Editing an antibody against a charged helix-turn-helix surface

A surface crowded with charged side chains poses a chemical problem: burying a charge costs hydration, which a binder must repay with well-placed partners. This site, on a helix-turn-helix domain-containing protein from the Bacillus cereus group, mixed lysines, arginines and glutamates around an isoleucine, beside an acidic tail. Nothing was measured in a laboratory, and every structure and outcome was computed.

Target sequence: MSKPVIKLRKVRIEKGFSQNELAKQAEVSQSHISEIESGIKNVGVEVLIKLATVLGVQITDLIGEEEEEEKDDLAE

Starting antibody Fv: VH: QVQLQESGPGLVAPSQSLSITCTVSGFSLTNYSINWVRQPPGKGLEWLGMISKDGYTSYNSALKSRLSISKDNSKSQVFLKMNSLHTDDTARYYCARFGDYGIHYWGQGTTLTVSS VL: DIVLTQSPASLSASVGETVTITCRASGNIDDALAWYQQKQGKSPQLLVYYASNLADGVPSRFSGSGSGTQYSLKINSLQPDDFGSYYCQHDLDLPFTFGGGTKLEIK

Numbering is sequential along each chain. Edits and residues marked VH or VL belong to the antibody, and all other residues to the target.

In the starting model, VH Phe98, VL Leu94 and VL Phe96 surrounded Ile13, while VH Ser33, Ser52 and Lys53 met Glu14. Salt bridges joined VH Asp54 to Lys15, VH Asp100 to Lys7 and Lys10, VH Arg97 to Glu70, and VL Asp93 to Arg12. Each variant was built on, and compared with, the best design so far.

The first variant, VH Y32K, K53N and D54S, was predicted to weaken binding greatly. VH Tyr32 had made no steady contact, but the two CDR-H2 residues had engaged Glu14 and Lys15. No reliable pose emerged, possibly because neutral replacements no longer complemented those charges.

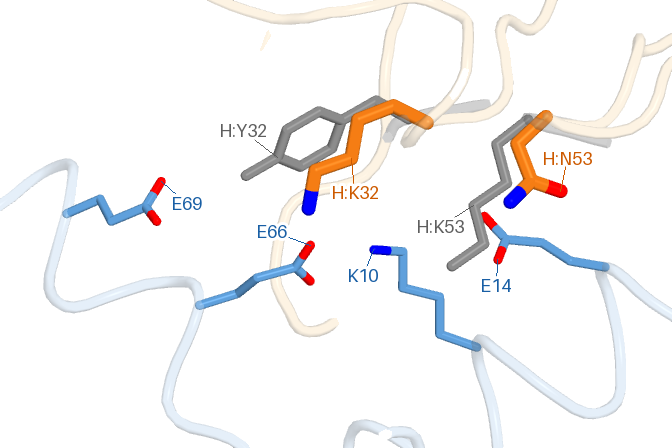
VH Y32K and K53N near Lys10, Glu14, Glu66 and Glu69, with old side chains gray, new ones orange and target residues blue. Dashes in these pictures mark polar contacts in a single prediction; a bond that most other predictions lack is treated as absent in the text.

With VH N31H, R97N and Y105F, predicted affinity was lower. VH Asn31 had only grazed Lys10, but the other edits removed the charge and the hydroxyl that held Glu70. None of the new residues made steady contact, and the shifted pose put VH Asp54 near the like-charged Glu14.

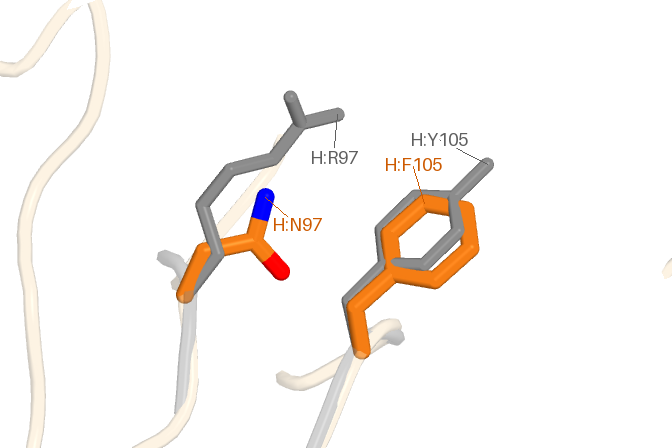
VH Y105F and R97N, with no target residue close enough to draw.

Combining VH N31R and K53S with VL L92F had a strongly negative predicted effect. The complex could not be modelled with confidence. Serine may have been too short to replace VH Lys53 against Glu14, or phenylalanine too bulky where VL Leu92 had touched Gln19 and bonded through its backbone to Arg12.

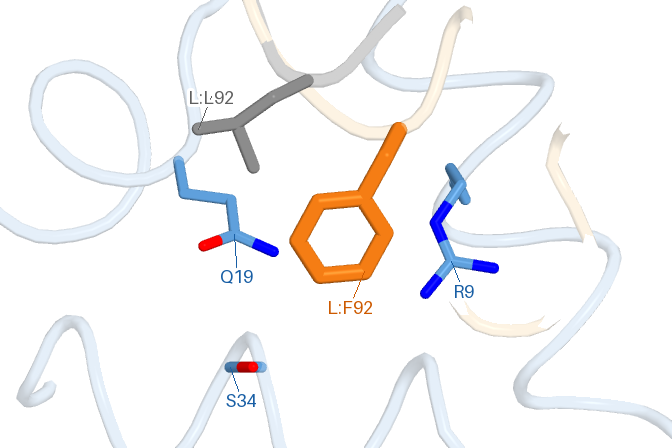
VL L92F beside Arg9, Gln19 and Ser34.

VH Y32K with Y101D left predicted affinity about unchanged. The pose differed, neither new residue held the target, and the packing of VH Tyr101 on Glu67 disappeared. That contact therefore seemed dispensable, and the tolerance of Y32K suggested that the first variant had suffered mainly from its CDR-H2 edits.

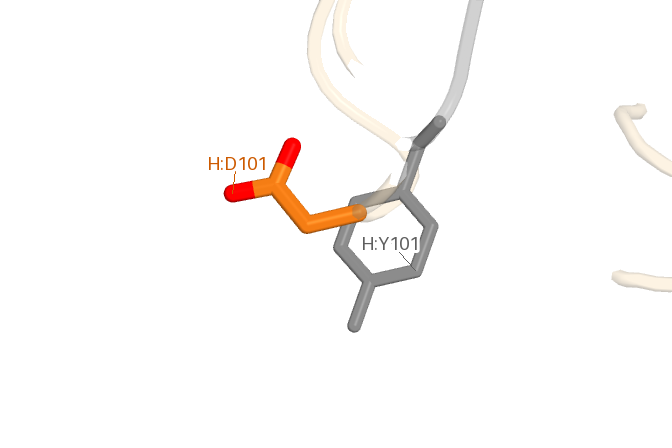
VH Y101D, with no target residue within drawing range.

VH S33E and Y56F, together with VL D30N, were expected to hurt badly. No dependable pose was found. VH Tyr56 had rested on Gly16 and VL Asp30 had bonded to Ser34, but the likeliest cause was replacing VH Ser33, a hydrogen-bond partner of Glu14, with a larger, repelling glutamate.

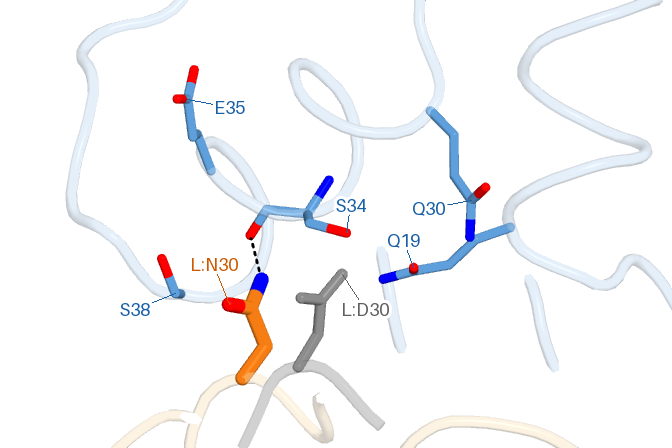
VL D30N near Gln19, Ser34 and Ser38.

Predicted affinity fell steeply with VH S52F, VH D54E and VL D93A. Alanine could not replace the salt bridge from VL Asp93 to Arg12, and that aspartate had also contacted Ser18 and the Gln19 backbone. The VH edits enlarged residues facing Glu14 and Lys15. Without a trustworthy pose, these effects could not be separated.

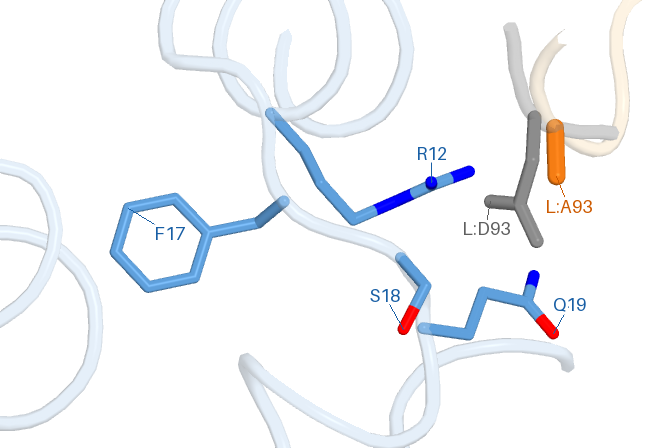
VL D93A beside Arg12, Ser18 and Gln19.

For VH D100F and Y101R, the predicted effect was roughly neutral. Phenylalanine gave up the salt bridges to Lys7 and Lys10 but lay against Val5, Lys7 and Glu69 in a shifted pose. Arginine traded packing on Glu67 for salt bridges to Glu66 and Glu70. Gains and losses may have cancelled, and the starting design was retained.

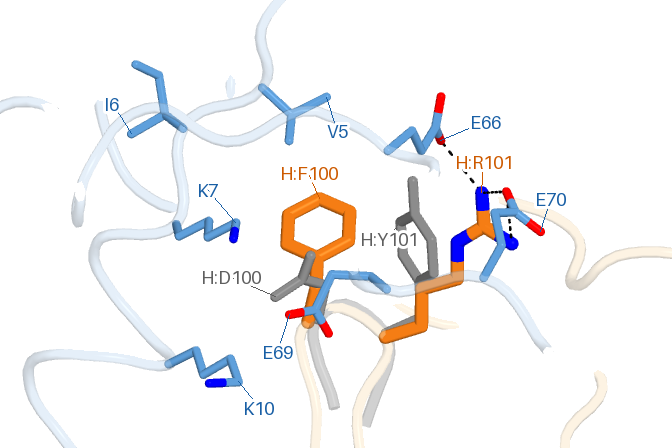
VH D100F and Y101R among Val5, Lys7, Lys10, Glu66, Glu69 and Glu70.

A variant carrying VH S52Q, VL D30H and VL D93L was predicted to weaken binding severely. Its pose was unresolved. Besides altering the partners of Glu14 and Ser34, it again removed the carboxylate facing Arg12. That loss was a plausible cause, although VH Ser52 had been enlarged both times too.

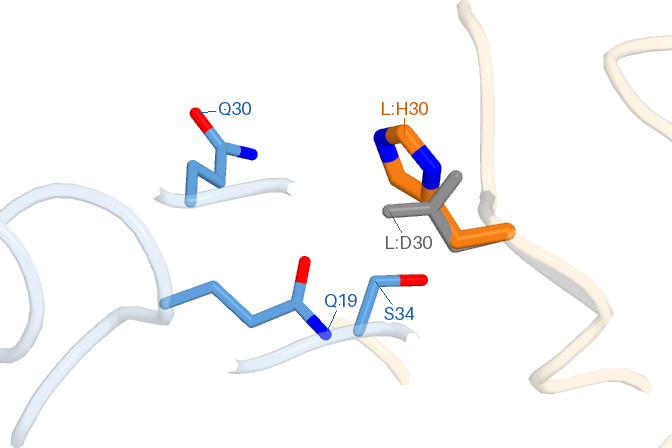
VL D30H near Gln19, Gln30 and Ser34.

VH F98Y and Y101R with VL L92K were predicted to strengthen binding. In CDR-H3, tyrosine preserved the packing on Lys10 and Ile13, while arginine moved from the old Glu67 contact to Glu70, bonding to its backbone. In CDR-L3, lysine kept the backbone bond to Arg12 and exchanged Gln19 for a hydrogen bond to Ser34. The shifted pose also brought VH Met50 onto Ile13. Added positive charge may have suited the acidic tail, but no edit was isolated. All three were carried forward.

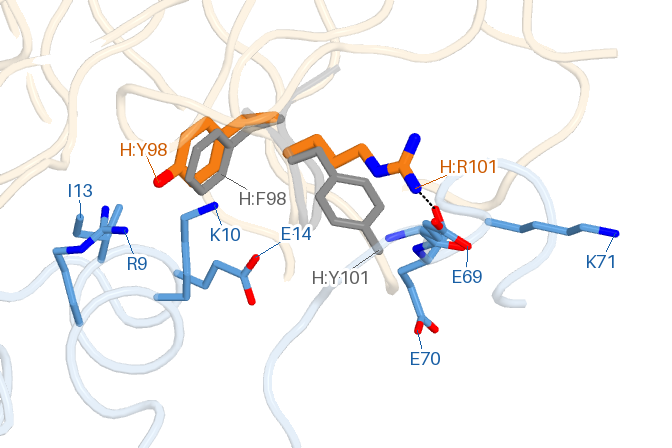
VH Y101R and F98Y near Lys10, Ile13, Glu14, Glu69 and Glu70.

The pairing of VH Y98F with VL Y49D was expected to hurt. The restored phenylalanine lost steady contact with Lys10 and Ile13, and neighbouring backbone bonds to Lys10 vanished. This hinted that the hydroxyl helped seat the loop, although the framework edit also put an acid where VL Tyr49 had brushed Glu69.

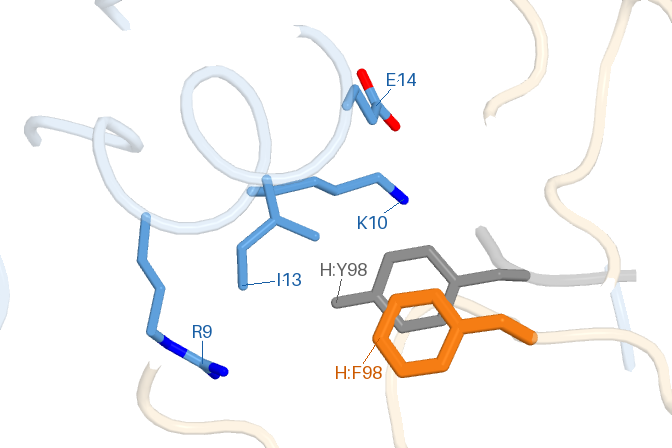
VH Y98F beside Arg9, Lys10, Ile13 and Glu14.

Predicted affinity was higher with VH N31Y and Y56H. VH position 31 made no steady contact before or after. Histidine, whose ring can donate and accept hydrogen bonds, replaced packing on Lys15 with bonds to Glu21 and the Gly16 backbone. These offered the more visible explanation, and both edits entered the best design so far.

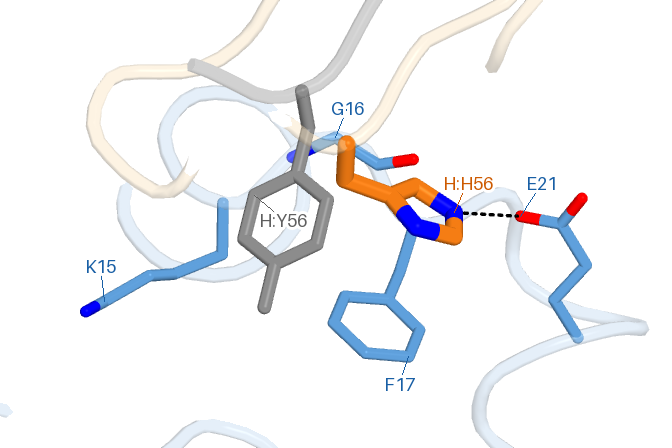
VH Y56H near Lys15, Gly16, Phe17 and Glu21.

The predicted effect of VH G26P, D54F and D100I was sharply negative. VH Gly26 had been peripheral, skimming Glu76. Isoleucine removed a like-charge approach to Glu14 and made backbone bonds to Lys10 and Glu70, but phenylalanine could only lean on Glu14 and Lys15. Losing the Lys15 salt bridge, and the packing of VH Tyr98 on Ile13, probably outweighed any gain.

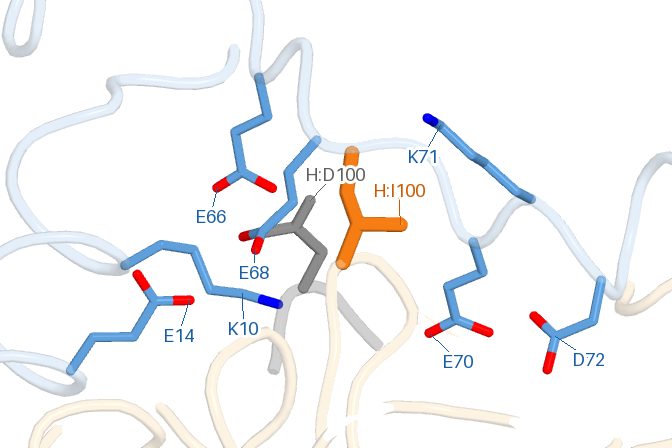
VH D100I among Lys10, Glu14, Glu66 and Glu70.

VH Y32Q with Y98W gave much lower predicted affinity. Glutamine lost the bond that VH Tyr32 had by then formed to the Asp72 backbone. Tryptophan still reached Ile13, with Lys10 replacing Glu14, but the pose shifted and CDR-H2 lost packing on Lys15. The larger ring may have fitted poorly.

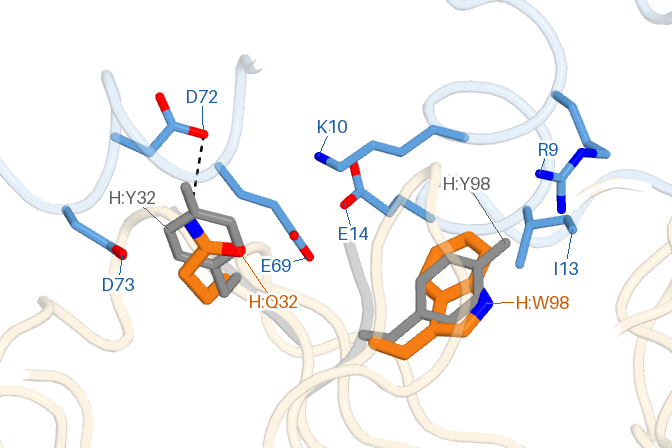
VH Y98W and Y32Q near Lys10, Ile13, Glu14, Asp72 and Asp73.

Together, VH D100A and VL K92P were expected to hurt greatly. Although alanine removed an acid near Glu14, no convincing pose remained. Proline restricts the backbone and lacks an amide hydrogen, so it may have distorted CDR-L3 where the main chain had bonded to Arg12.

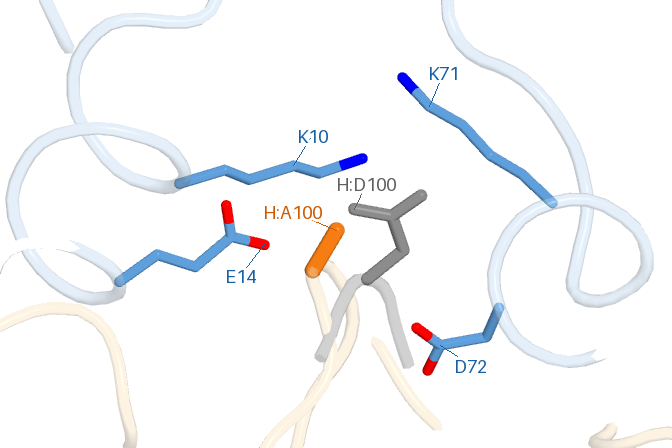
VH D100A near Lys10, Glu14, Lys71 and Asp72.

VH H56Y, combined with VL D30G and D31N, had a positive predicted effect. The returning tyrosine kept the Gly16 packing but surrendered the histidine's hydrogen bonds. In CDR-L1, glycine gave up a bond to Ser38, while asparagine, replacing an aspartate without steady contacts, bonded to Arg9 and, through its backbone, to Ser38. In the shifted pose, VH Ser33 bonded to Glu14 and VH Met50 met Ile13. Glycine's flexibility may have helped its neighbour settle, and all three edits were kept.

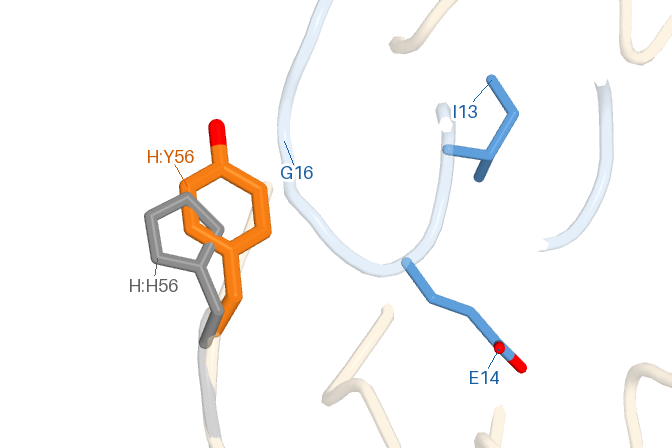
VH H56Y near Ile13, Glu14 and Gly16.

With VH K53Y, VL G30S and VL K92L, predicted affinity dropped far below that of the best design so far. Tyrosine still lay against Glu14, leucine kept the Arg12 and Gln19 contacts, and serine added bonds to Ser34 and Ser38. These contacts did not explain the drop, though two positive charges were gone and CDR-H3 lost packing on Lys10 and Glu66.

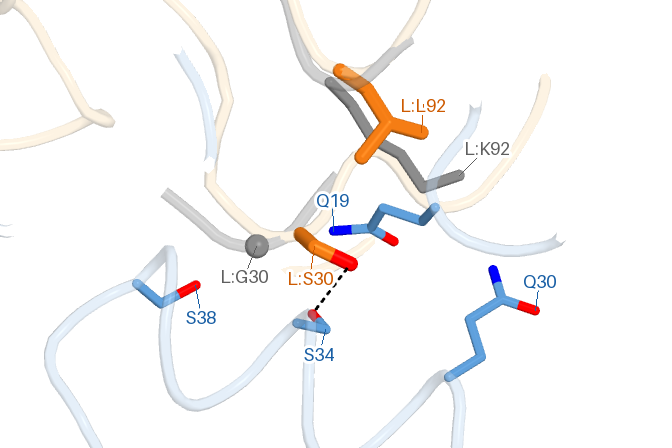
VL K92L and G30S near Gln19, Gln30, Ser34 and Ser38.

VH R97Y with Y98W was predicted to weaken binding substantially. VH position 97 had no steady contact in either form, but tryptophan lost the tyrosine's hold on Lys10 and Ile13. The shift also broke the links from VH Ser33 to Glu14 and VH Asp100 to Lys7, again suggesting that this ring was too large.

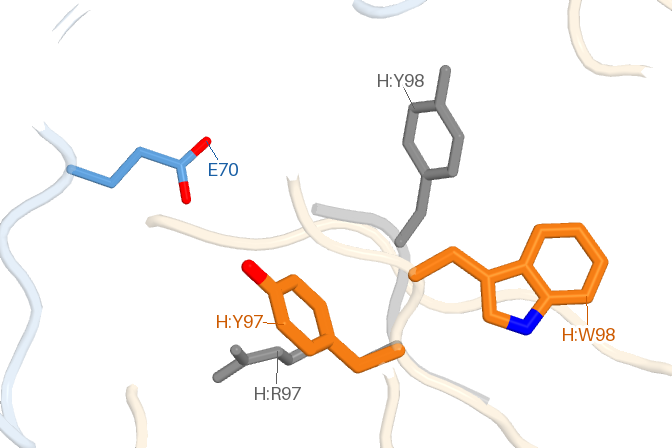
VH Y98W and R97Y, shown with Glu70.

The best design overall thus carried VH N31Y, F98Y and Y101R with VL D30G, D31N and L92K. Its interface was modelled confidently, and its predicted affinity was far higher than at the start.

Final design: VH: QVQLQESGPGLVAPSQSLSITCTVSGFSLTYYSINWVRQPPGKGLEWLGMISKDGYTSYNSALKSRLSISKDNSKSQVFLKMNSLHTDDTARYYCARYGDRGIHYWGQGTTLTVSS VL: DIVLTQSPASLSASVGETVTITCRASGNIGNALAWYQQKQGKSPQLLVYYASNLADGVPSRFSGSGSGTQYSLKINSLQPDDFGSYYCQHDKDLPFTFGGGTKLEIK

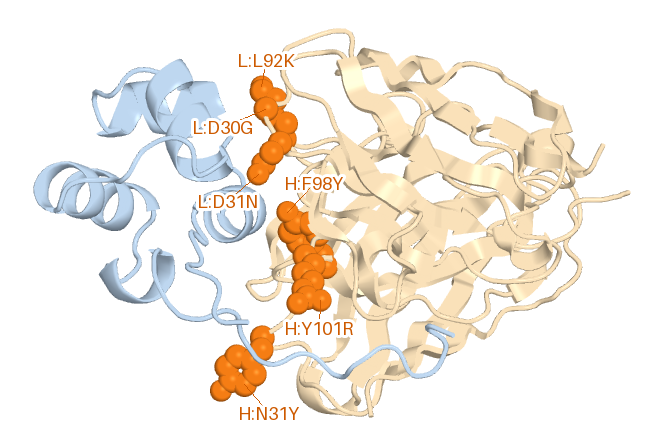
The final complex, with the target pale blue, the antibody pale orange and side chains differing from the start as orange spheres.

The predictions favored a nonpolar enclosure for Ile13, built from VH Met50, VH Tyr98, VL Leu94 and VL Phe96, with polar partners around it. Glu14 was served by the small VH Ser33 and Ser52 and by VH Lys53. Aspartates at VH 54, VH 100 and VL 93 matched Lys15, Lys7 and Arg12. VH Arg101 and Tyr105 engaged the acidic tail, VL Asn31 linked Arg9 and Ser38, and VL Lys92 held Arg12 through its backbone.

Because edits came in groups, the cautions remained inferences. The predictions disfavored tryptophan at VH 98, proline at VL 92, bulkier or acidic replacements for the serines facing Glu14, and replacing VH Lys53, VH Asp54 or VL Asp93.